# Design review: an antibody Fv against a Phytophthora START-like domain

A helix-borne tyrosine, flanked by charged side chains, marked this site on a START-like domain from Phytophthora. Every effect reported here came from computational assessment of a predicted complex, so neither structures nor outcomes were measured.

Target sequence: MKLENEVAMLYLDSVSQFPVGSSSKVSMSIKTKRNSVHGDSVEMLSTTPLPCPVDSAAQLVWKDLTTNLSFAQCQKGRQPNSYVKNWVIILEGALENKQIKGVQFLRKYEEPNRVVIVKSGIITLPNDGLQFRDQCWMTITRSDTSPNASVVQGCGRIFLDSYGTNSGSESECFARNTAALKSLGYKLREKAQLLQNRLIDGADS

Starting Fv: VH: QVQLQQSRAELARPGASVKMSCKASGYDFDMDKIQWVKQRPGQALEWIGYIITDDGETKNNQKFKDKATLTADKSSSTAYMQLSSLTSDDSAVYYCARTLLQNDYWGQGTTLTVSS VL: DIVLTQSPAILSVTPGDSVSLSCRASQSVIFALHWYQQRSHESPRLLITYIDERLSGIPSRFSGNGSGTDFTLNINSVETEDFGMYFCQQNFGTNYTFGGGTKLEIK

Structure prediction before any mutation:
Amino acid sequence: MKLENEVAMLYLDSVSQFPVGSSSKVSMSIKTKRNSVHGDSVEMLSTTPLPCPVDSAAQLVWKDLTTNLSFAQCQKGRQPNSYVKNWVIILEGALENKQIKGVQFLRKYEEPNRVVIVKSGIITLPNDGLQFRDQCWMTITRSDTSPNASVVQGCGRIFLDSYGTNSGSESECFARNTAALKSLGYKLREKAQLLQNRLIDGADS
Amino acid sequence: QVQLQQSRAELARPGASVKMSCKASGYDFDMDKIQWVKQRPGQALEWIGYIITDDGETKNNQKFKDKATLTADKSSSTAYMQLSSLTSDDSAVYYCARTLLQNDYWGQGTTLTVSS
Amino acid sequence: DIVLTQSPAILSVTPGDSVSLSCRASQSVIFALHWYQQRSHESPRLLITYIDERLSGIPSRFSGNGSGTDFTLNINSVETEDFGMYFCQQNFGTNYTFGGGTKLEIK
Repeated sequence: MKLENEVAMLYLDSVSQFPVGSSSKVSMSIKTKRNSVHGDSVEMLSTTPLPCPVDSAAQLVWKDLTTNLSFAQCQKGRQPNSYVKNWVIILEGALENKQIKGVQFLRKYEEPNRVVIVKSGIITLPNDGLQFRDQCWMTITRSDTSPNASVVQGCGRIFLDSYGTNSGSESECFARNTAALKSLGYKLREKAQLLQNRLIDGADS
Repeated sequence: QVQLQQSRAELARPGASVKMSCKASGYDFDMDKIQWVKQRPGQALEWIGYIITDDGETKNNQKFKDKATLTADKSSSTAYMQLSSLTSDDSAVYYCARTLLQNDYWGQGTTLTVSS
Repeated sequence: DIVLTQSPAILSVTPGDSVSLSCRASQSVIFALHWYQQRSHESPRLLITYIDERLSGIPSRFSGNGSGTDFTLNINSVETEDFGMYFCQQNFGTNYTFGGGTKLEIK
């Protein structure tokens, strides 16, 4: 499935991904879940109240996600308000640090009462073609307390997409895939925390 | 409010052991990486290692492999470092830091003085 | 171990000057290079991660660039609170290492 098509389908599902209502507190949680469709996954939820209107909050989020860095380069996508992002990360581990490549498609959807940003990507590990899928929804809505305040809610998940071509024992493959998923989960939390901190600081200045 | 609170200054004799603590507050102590760093007076920083608070997995600088032991207790949100077989070279300020994914929170430091 | 060599060891400047601090790695760290600040009597503070990603709350006058083995921290228009020690750090190798530091002091 093309990433563009998946983003469109994830957007249609976005209403069911977030609880109704707002929170006045900054939060972030991450946990491992078992899913009958995707198997084991790492899922993250975040809530970031901001003292700025929805449009301003959306600009802060979108700018952060589309800013070019040495390890992450964006190109405009074919669809409105969309980008293709190629990135590299280094996974830290007890015995090795691995350079991991990813590609994601991201699109911003502007609705009358909220902004929704959806991302879908493929993460490829070196040496055996092991692939993970990452998916993220972010919604920016008006705060219950003020039309000049907003809430950014994020939901992200990473799960195995392809086992690669390595034919080791089933238990060895399971252990390897579980360790890789855990390391990617740590990286997911890192990126989410950096974004949350920048949003809070950016909205105050 | 995220805070790392380190134990008080230590005075020790050569050959002894000392155990320092780093208590985390203001966030969940789950899936966290606590690093330990040594700094002698007027010197550069020296990485000791880290512990992953989720499962207790550690990565140590080979130089400190037999010197420093890192542990964590999730129920008290506290990371520990034990230094063994102390010498005067171990006299330094020791920092803990929450550097999970490069988010920057540092403890205030624990000064260790090993009497000659 | 990957050795990080920082230069100059001491950099004397007047507030308002712009400066560049160098960090050279003995072997490639790709982009796993980070910059810390330490003011007198304070804990270290992470400024920039992965070459050029500035942490929240760090002023825009700080920037980083480089790749592989050669890295630079730039400070545009130094302010009085910027004086202190600056360390680079790598987390690519088996042992993470810090550079020896550059002291930024008032002229």

Numbering is sequential along each chain. Binder residues carry VH or VL, and all others, including that tyrosine, Y186, belong to the target. Each variant was built on and compared with the template, the best design up to that point.

## The light-chain loops and neighbouring VH positions

The first variant combined VH M to Y at position 31 and Y to F at 105 with VL F to W at 31 and F to D at 92. Modeling suggested that the binder lost much of its affinity. No reliable pose emerged. In the template, VL F31 lay against F71, V88, I89 and I90, and VL F92 against I90 and N97. Extra bulk or charge may have suited this greasy surface poorly, but no replacement could be singled out.

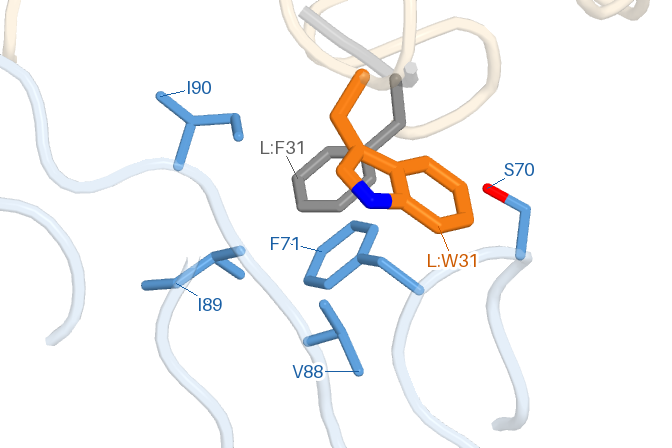
VL F to W at position 31 beside target F71, V88, I89 and I90, with the old side chain gray, the new one orange and target residues blue. In every panel, a dashed line is a polar contact in that particular model; the description keeps to bonds found in a majority of the models.

With VL F to Y at position 92 applied alone, predicted binding stayed about flat. The ring still rested on I90 and N97, although a backbone hydrogen bond to N97 disappeared. The hydroxyl seemed merely tolerated, and the template was unchanged.

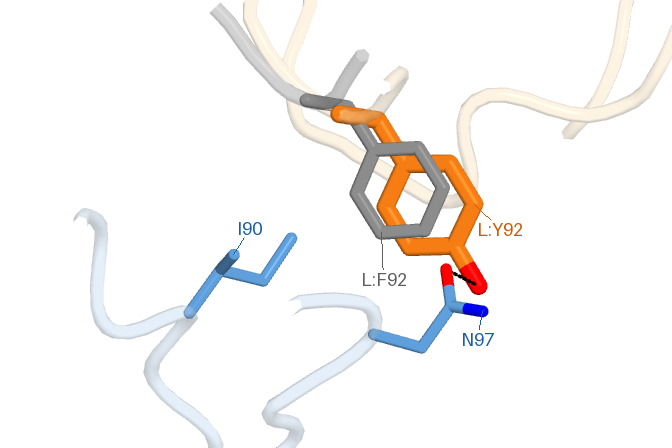
VL F to Y at position 92, with target I90 and N97.

After VH D to G at position 30 and Y to P at 50, plus VL D to I at 52 and L to F at 55, predicted binding was weaker. VL D52 had hydrogen-bonded to S70, including its backbone, whereas isoleucine only grazed L69 and S70. VL Y50 also lost its bond to K187, and VL E53 its salt bridge to K191. These polar losses plausibly outweighed a few new contacts. VH G30 kept the backbone bond to R189.

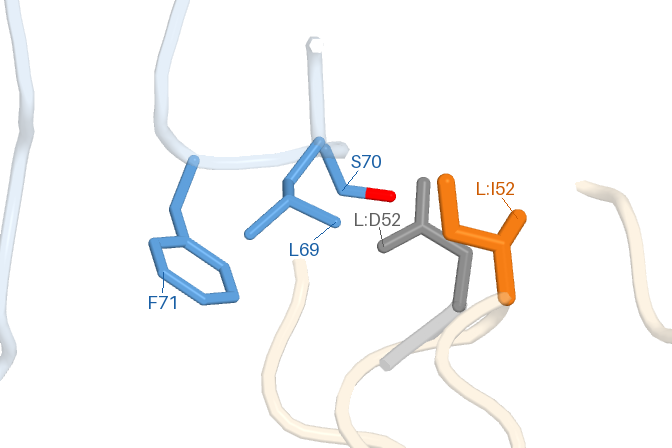
VL D to I at position 52, with target L69, S70 and F71.

Introduced into the template, VH D to S at position 55 with VL Y to K at 50, S to N at 56 and N to P at 91 produced a large predicted loss in binding. The complex could not be modeled with confidence. The original residues had made polar contacts with K182, K187, D201 and E92, respectively, and a lysine at VL 50 might also have repelled K187.

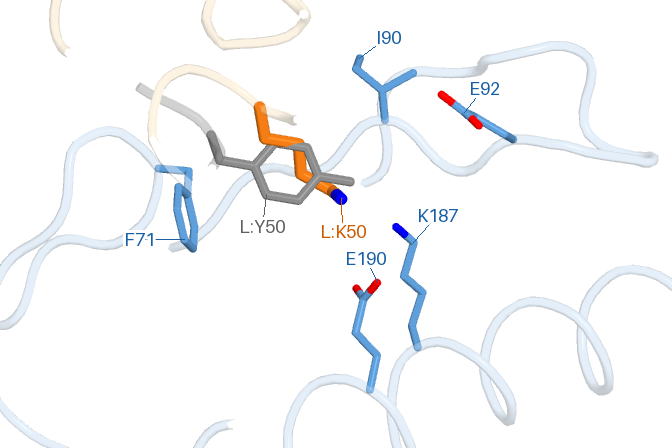
VL Y to K at position 50, with target F71, K187 and E190.

One would have expected the variant pairing VL F to Y at position 92 with T to V at 94 to bind more tightly. It became the template. Since the tyrosine alone had been neutral, the comparison pointed to the valine, at least in this pairing. Yet VL 94 made no consistent contact before or after, and VL Y92 touched only I90. VH K59 gained hydrogen bonds to N97 and the G93 backbone, so the effect may have been indirect.

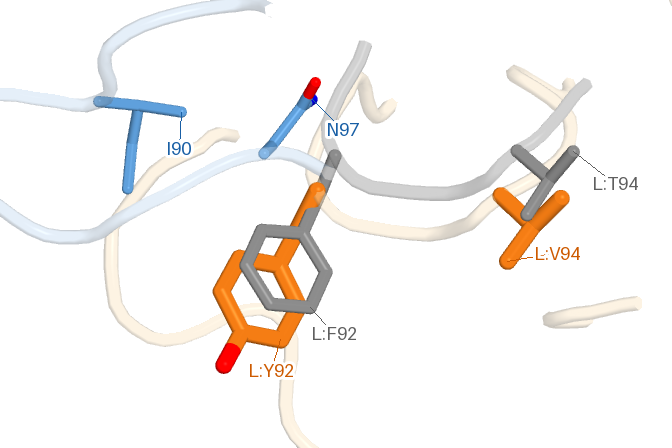
VL F to Y at position 92 and T to V at 94, with target I90 and N97.

## The charged helical face

In the variant with VH M to F at position 31 and L to G at 101, plus VL D to S at 52 and E to Q at 53, the predicted interaction was weakened. VH F31 kept methionine's packing on I30 and Y186 and reached G185, but VH G101 gave up contact with Q193. VL S52 let go of L69 and S70, and neutral VL Q53 lost the salt bridges to K191 and R198. Removing both acids was a plausible cause, though it was not isolated.

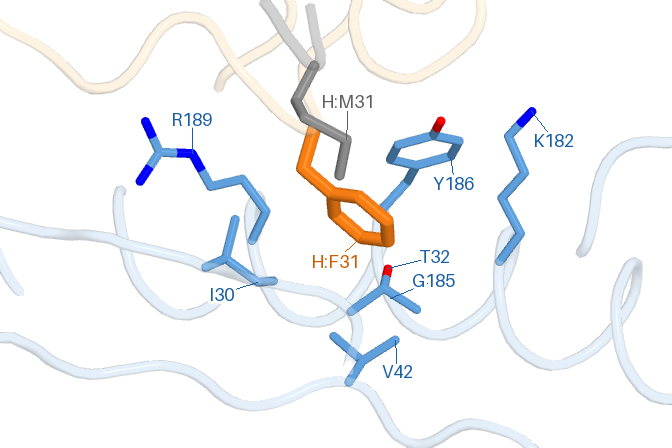
VH M to F at position 31, with target I30, G185, Y186 and R189.

Upon VH D to E at position 54, L to N at 100 and L to A at 101, with VL S to K at 56, modeling suggested a steep fall in affinity. No dependable pose remained. VH D54 had paired with K182, and the leucines had lain by E190 and Q193. VL S56 had fitted against N197 and R198 while hydrogen-bonding to D201, so a long, positive lysine may have been awkward there.

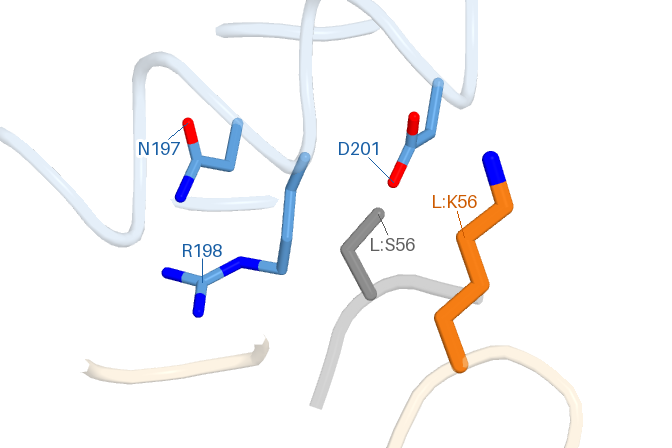
VL S to K at position 56, with target N197, R198 and D201.

When VH D to E at position 28 and L to I at 100 were applied, computed binding stayed roughly level. The old side chains had only brushed R189 and E190. The glutamate grazed M28 instead, and the isoleucine made no lasting contact. The loss of the VH D54 salt bridge to K182 and the VH M31 backbone bond to R189 carried no evident cost. The template stood.

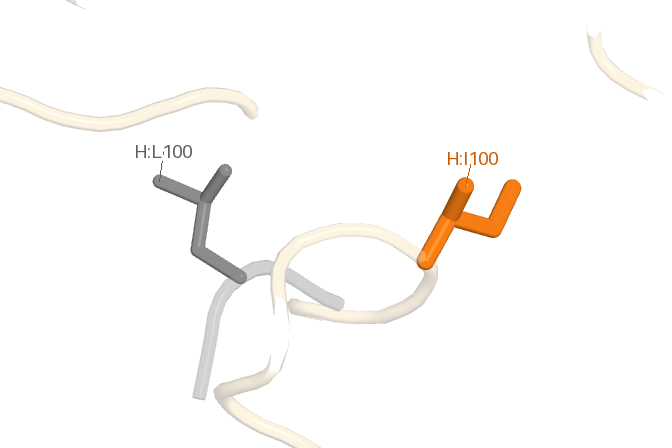
VH L to I at position 100, with the old binder laid onto the new pose and no target residue close enough to be drawn.

## The two CDR1 loops and their surroundings

Predicted binding after VH M to W at position 31, with VL I to L at 30, A to Q at 32 and Y to K at 96, was stronger. All four entered the template. The broad indole retained the packing on I30 and Y186 and extended it to V42, K182 and G185. VL L30 and VL Q32 both settled against I90, which VL F31 no longer touched. VL K96 turned a hydrogen bond with E92 into a salt bridge. Wider packing and charge pairing could each have helped, so the credit remained shared.

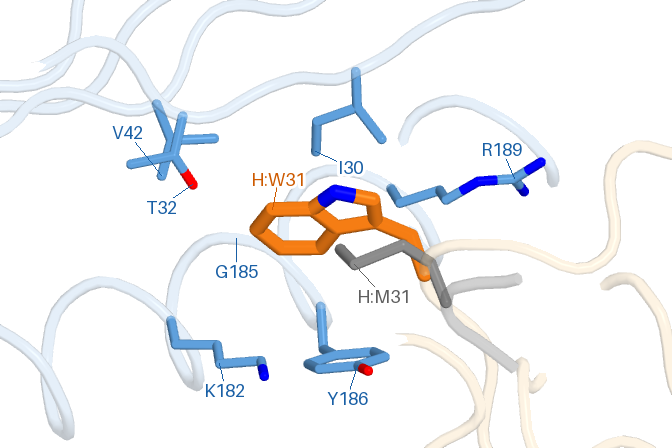
VH M to W at position 31, with target I30, V42, K182, G185 and Y186.

Introducing VL Q to L at position 32 and Y to N at 92 produced a large loss in computed binding. The model found no convincing pose. Both original side chains had leaned on I90, and VL Y92 had also made a backbone bond to N97. Phenylalanine and tyrosine had been interchangeable at VL 92, whereas aspartate and asparagine appeared only in much poorer variants. That suggested a preference for a ring, though neither small residue was tested alone.

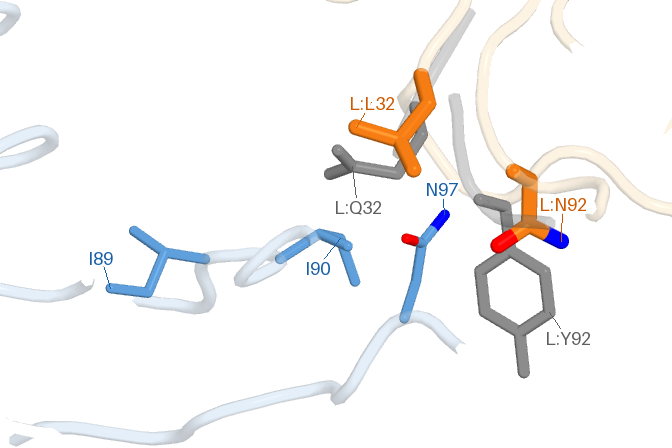
VL Y to N at position 92 and Q to L at 32, with target I89, I90 and N97.

With only VL F to N at position 31, the variant was expected to bind far more weakly. Phenylalanine had spanned S70, F71 and V88, while asparagine reached just F71. VH Q102 also came away from E190 and L194, and new hydrogen bonds elsewhere did not compensate. A small polar side chain probably left this largely hydrophobic patch poorly covered.

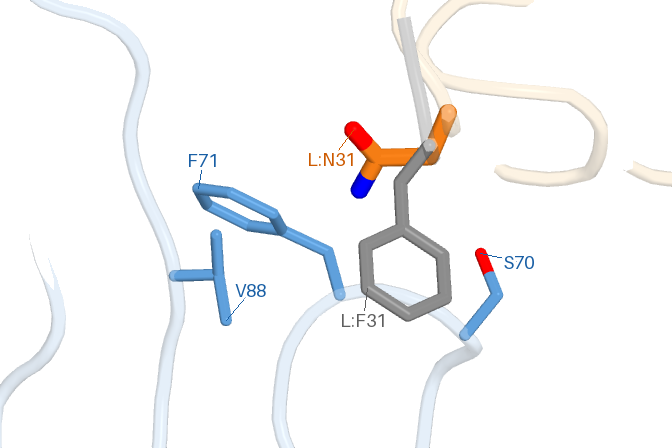
VL F to N at position 31, with target S70, F71 and V88.

In the variant carrying VH W to D at position 31 and D to Y at 32, the modeled interaction was weakened. VH D31 formed a salt bridge with R189, and VH Y32, whose predecessor had only skimmed Y186, hydrogen-bonded to R189 and Q193. However, the tryptophan's packing vanished, and VH I52 lost contact with Y186. The added polar bonds apparently could not replace that buried surface.

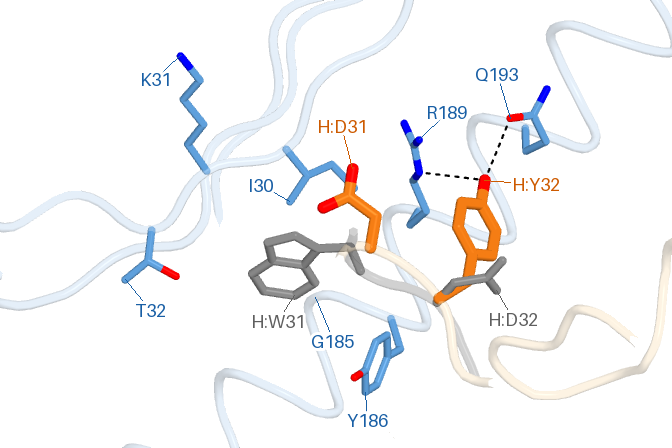
VH W to D at position 31 and D to Y at 32, with target I30, Y186, R189 and Q193.

## The CDR2 loops and nearby positions

For VH L to K at position 101 and Y to F at 105, with VL F to L at 31 and E to Q at 53, modeling suggested that the binder lost a great deal of affinity. There was no trustworthy pose to inspect. The two VH residues had been peripheral. The likelier causes were the loss of the VL F31 ring and of the VL E53 charge, which had paired with K191 and R198.

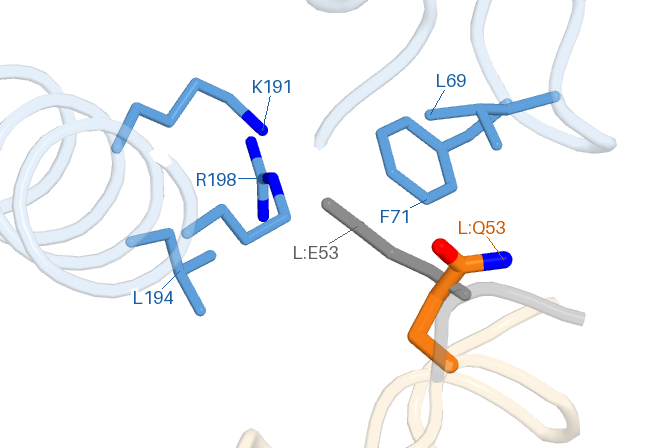
VL E to Q at position 53, with target L69, F71, K191 and R198.

When VH I to D at position 52 was applied alone, predicted binding went up. The replacement was kept. Isoleucine had simply rested on Y186. Aspartate preserved that contact, hydrogen-bonded to the tyrosine and formed a salt bridge with K182, alongside VH D54 and VH D55. Satisfying two polar partners without giving up packing probably explained the gain. Elsewhere, VL Y50 gained a bond to E190, while VH Q102 lost contact with E190 and L194.

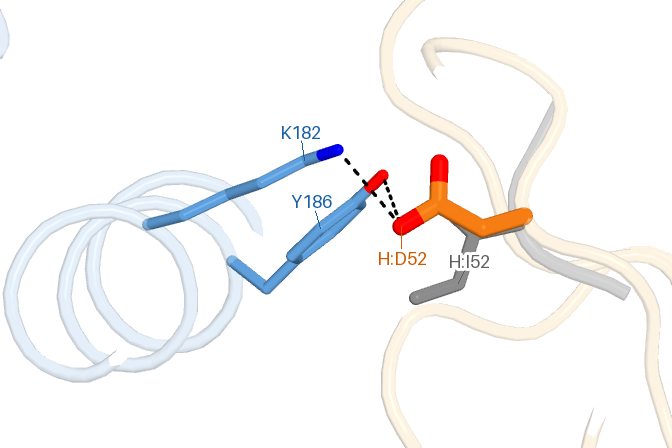
VH I to D at position 52, with target K182 and Y186.

## The interface as a whole

That variant was the best overall, with a confidently modeled interface and far stronger predicted binding than the start. It carried W31 and D52 in VH, and L30, Q32, Y92, V94 and K96 in VL.

Final Fv: VH: QVQLQQSRAELARPGASVKMSCKASGYDFDWDKIQWVKQRPGQALEWIGYIDTDDGETKNNQKFKDKATLTADKSSSTAYMQLSSLTSDDSAVYYCARTLLQNDYWGQGTTLTVSS VL: DIVLTQSPAILSVTPGDSVSLSCRASQSVLFQLHWYQQRSHESPRLLITYIDERLSGIPSRFSGNGSGTDFTLNINSVETEDFGMYFCQQNYGVNKTFGGGTKLEIK

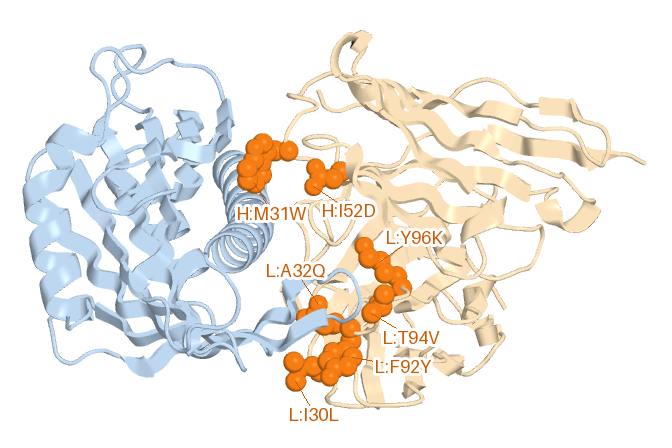
The final complex, with the target pale blue, the binder pale orange and side chains that differ from the start as orange spheres.

The predictions favored two aromatic anchors surrounded by matched charges. Single replacements gave the firmest support, for phenylalanine at VL 31 against F71 and V88, and aspartate at VH 52 against K182 and Y186. Grouped replacements pointed to tryptophan at VH 31 over I30 and Y186, either phenylalanine or tyrosine at VL 92 beside I90, and lysine at VL 96 facing E92. They also favored keeping VL D52 for S70 and VL E53 for K191 and R198. Valine at VL 94 appeared helpful without a clear structural reason.

The changes to avoid, on these predictions, were shrinking aromatic contacts to small polar residues, removing the VL acids and, less certainly, placing lysines beside K187 or R198. New polar bonds looked most useful where the existing packing survived.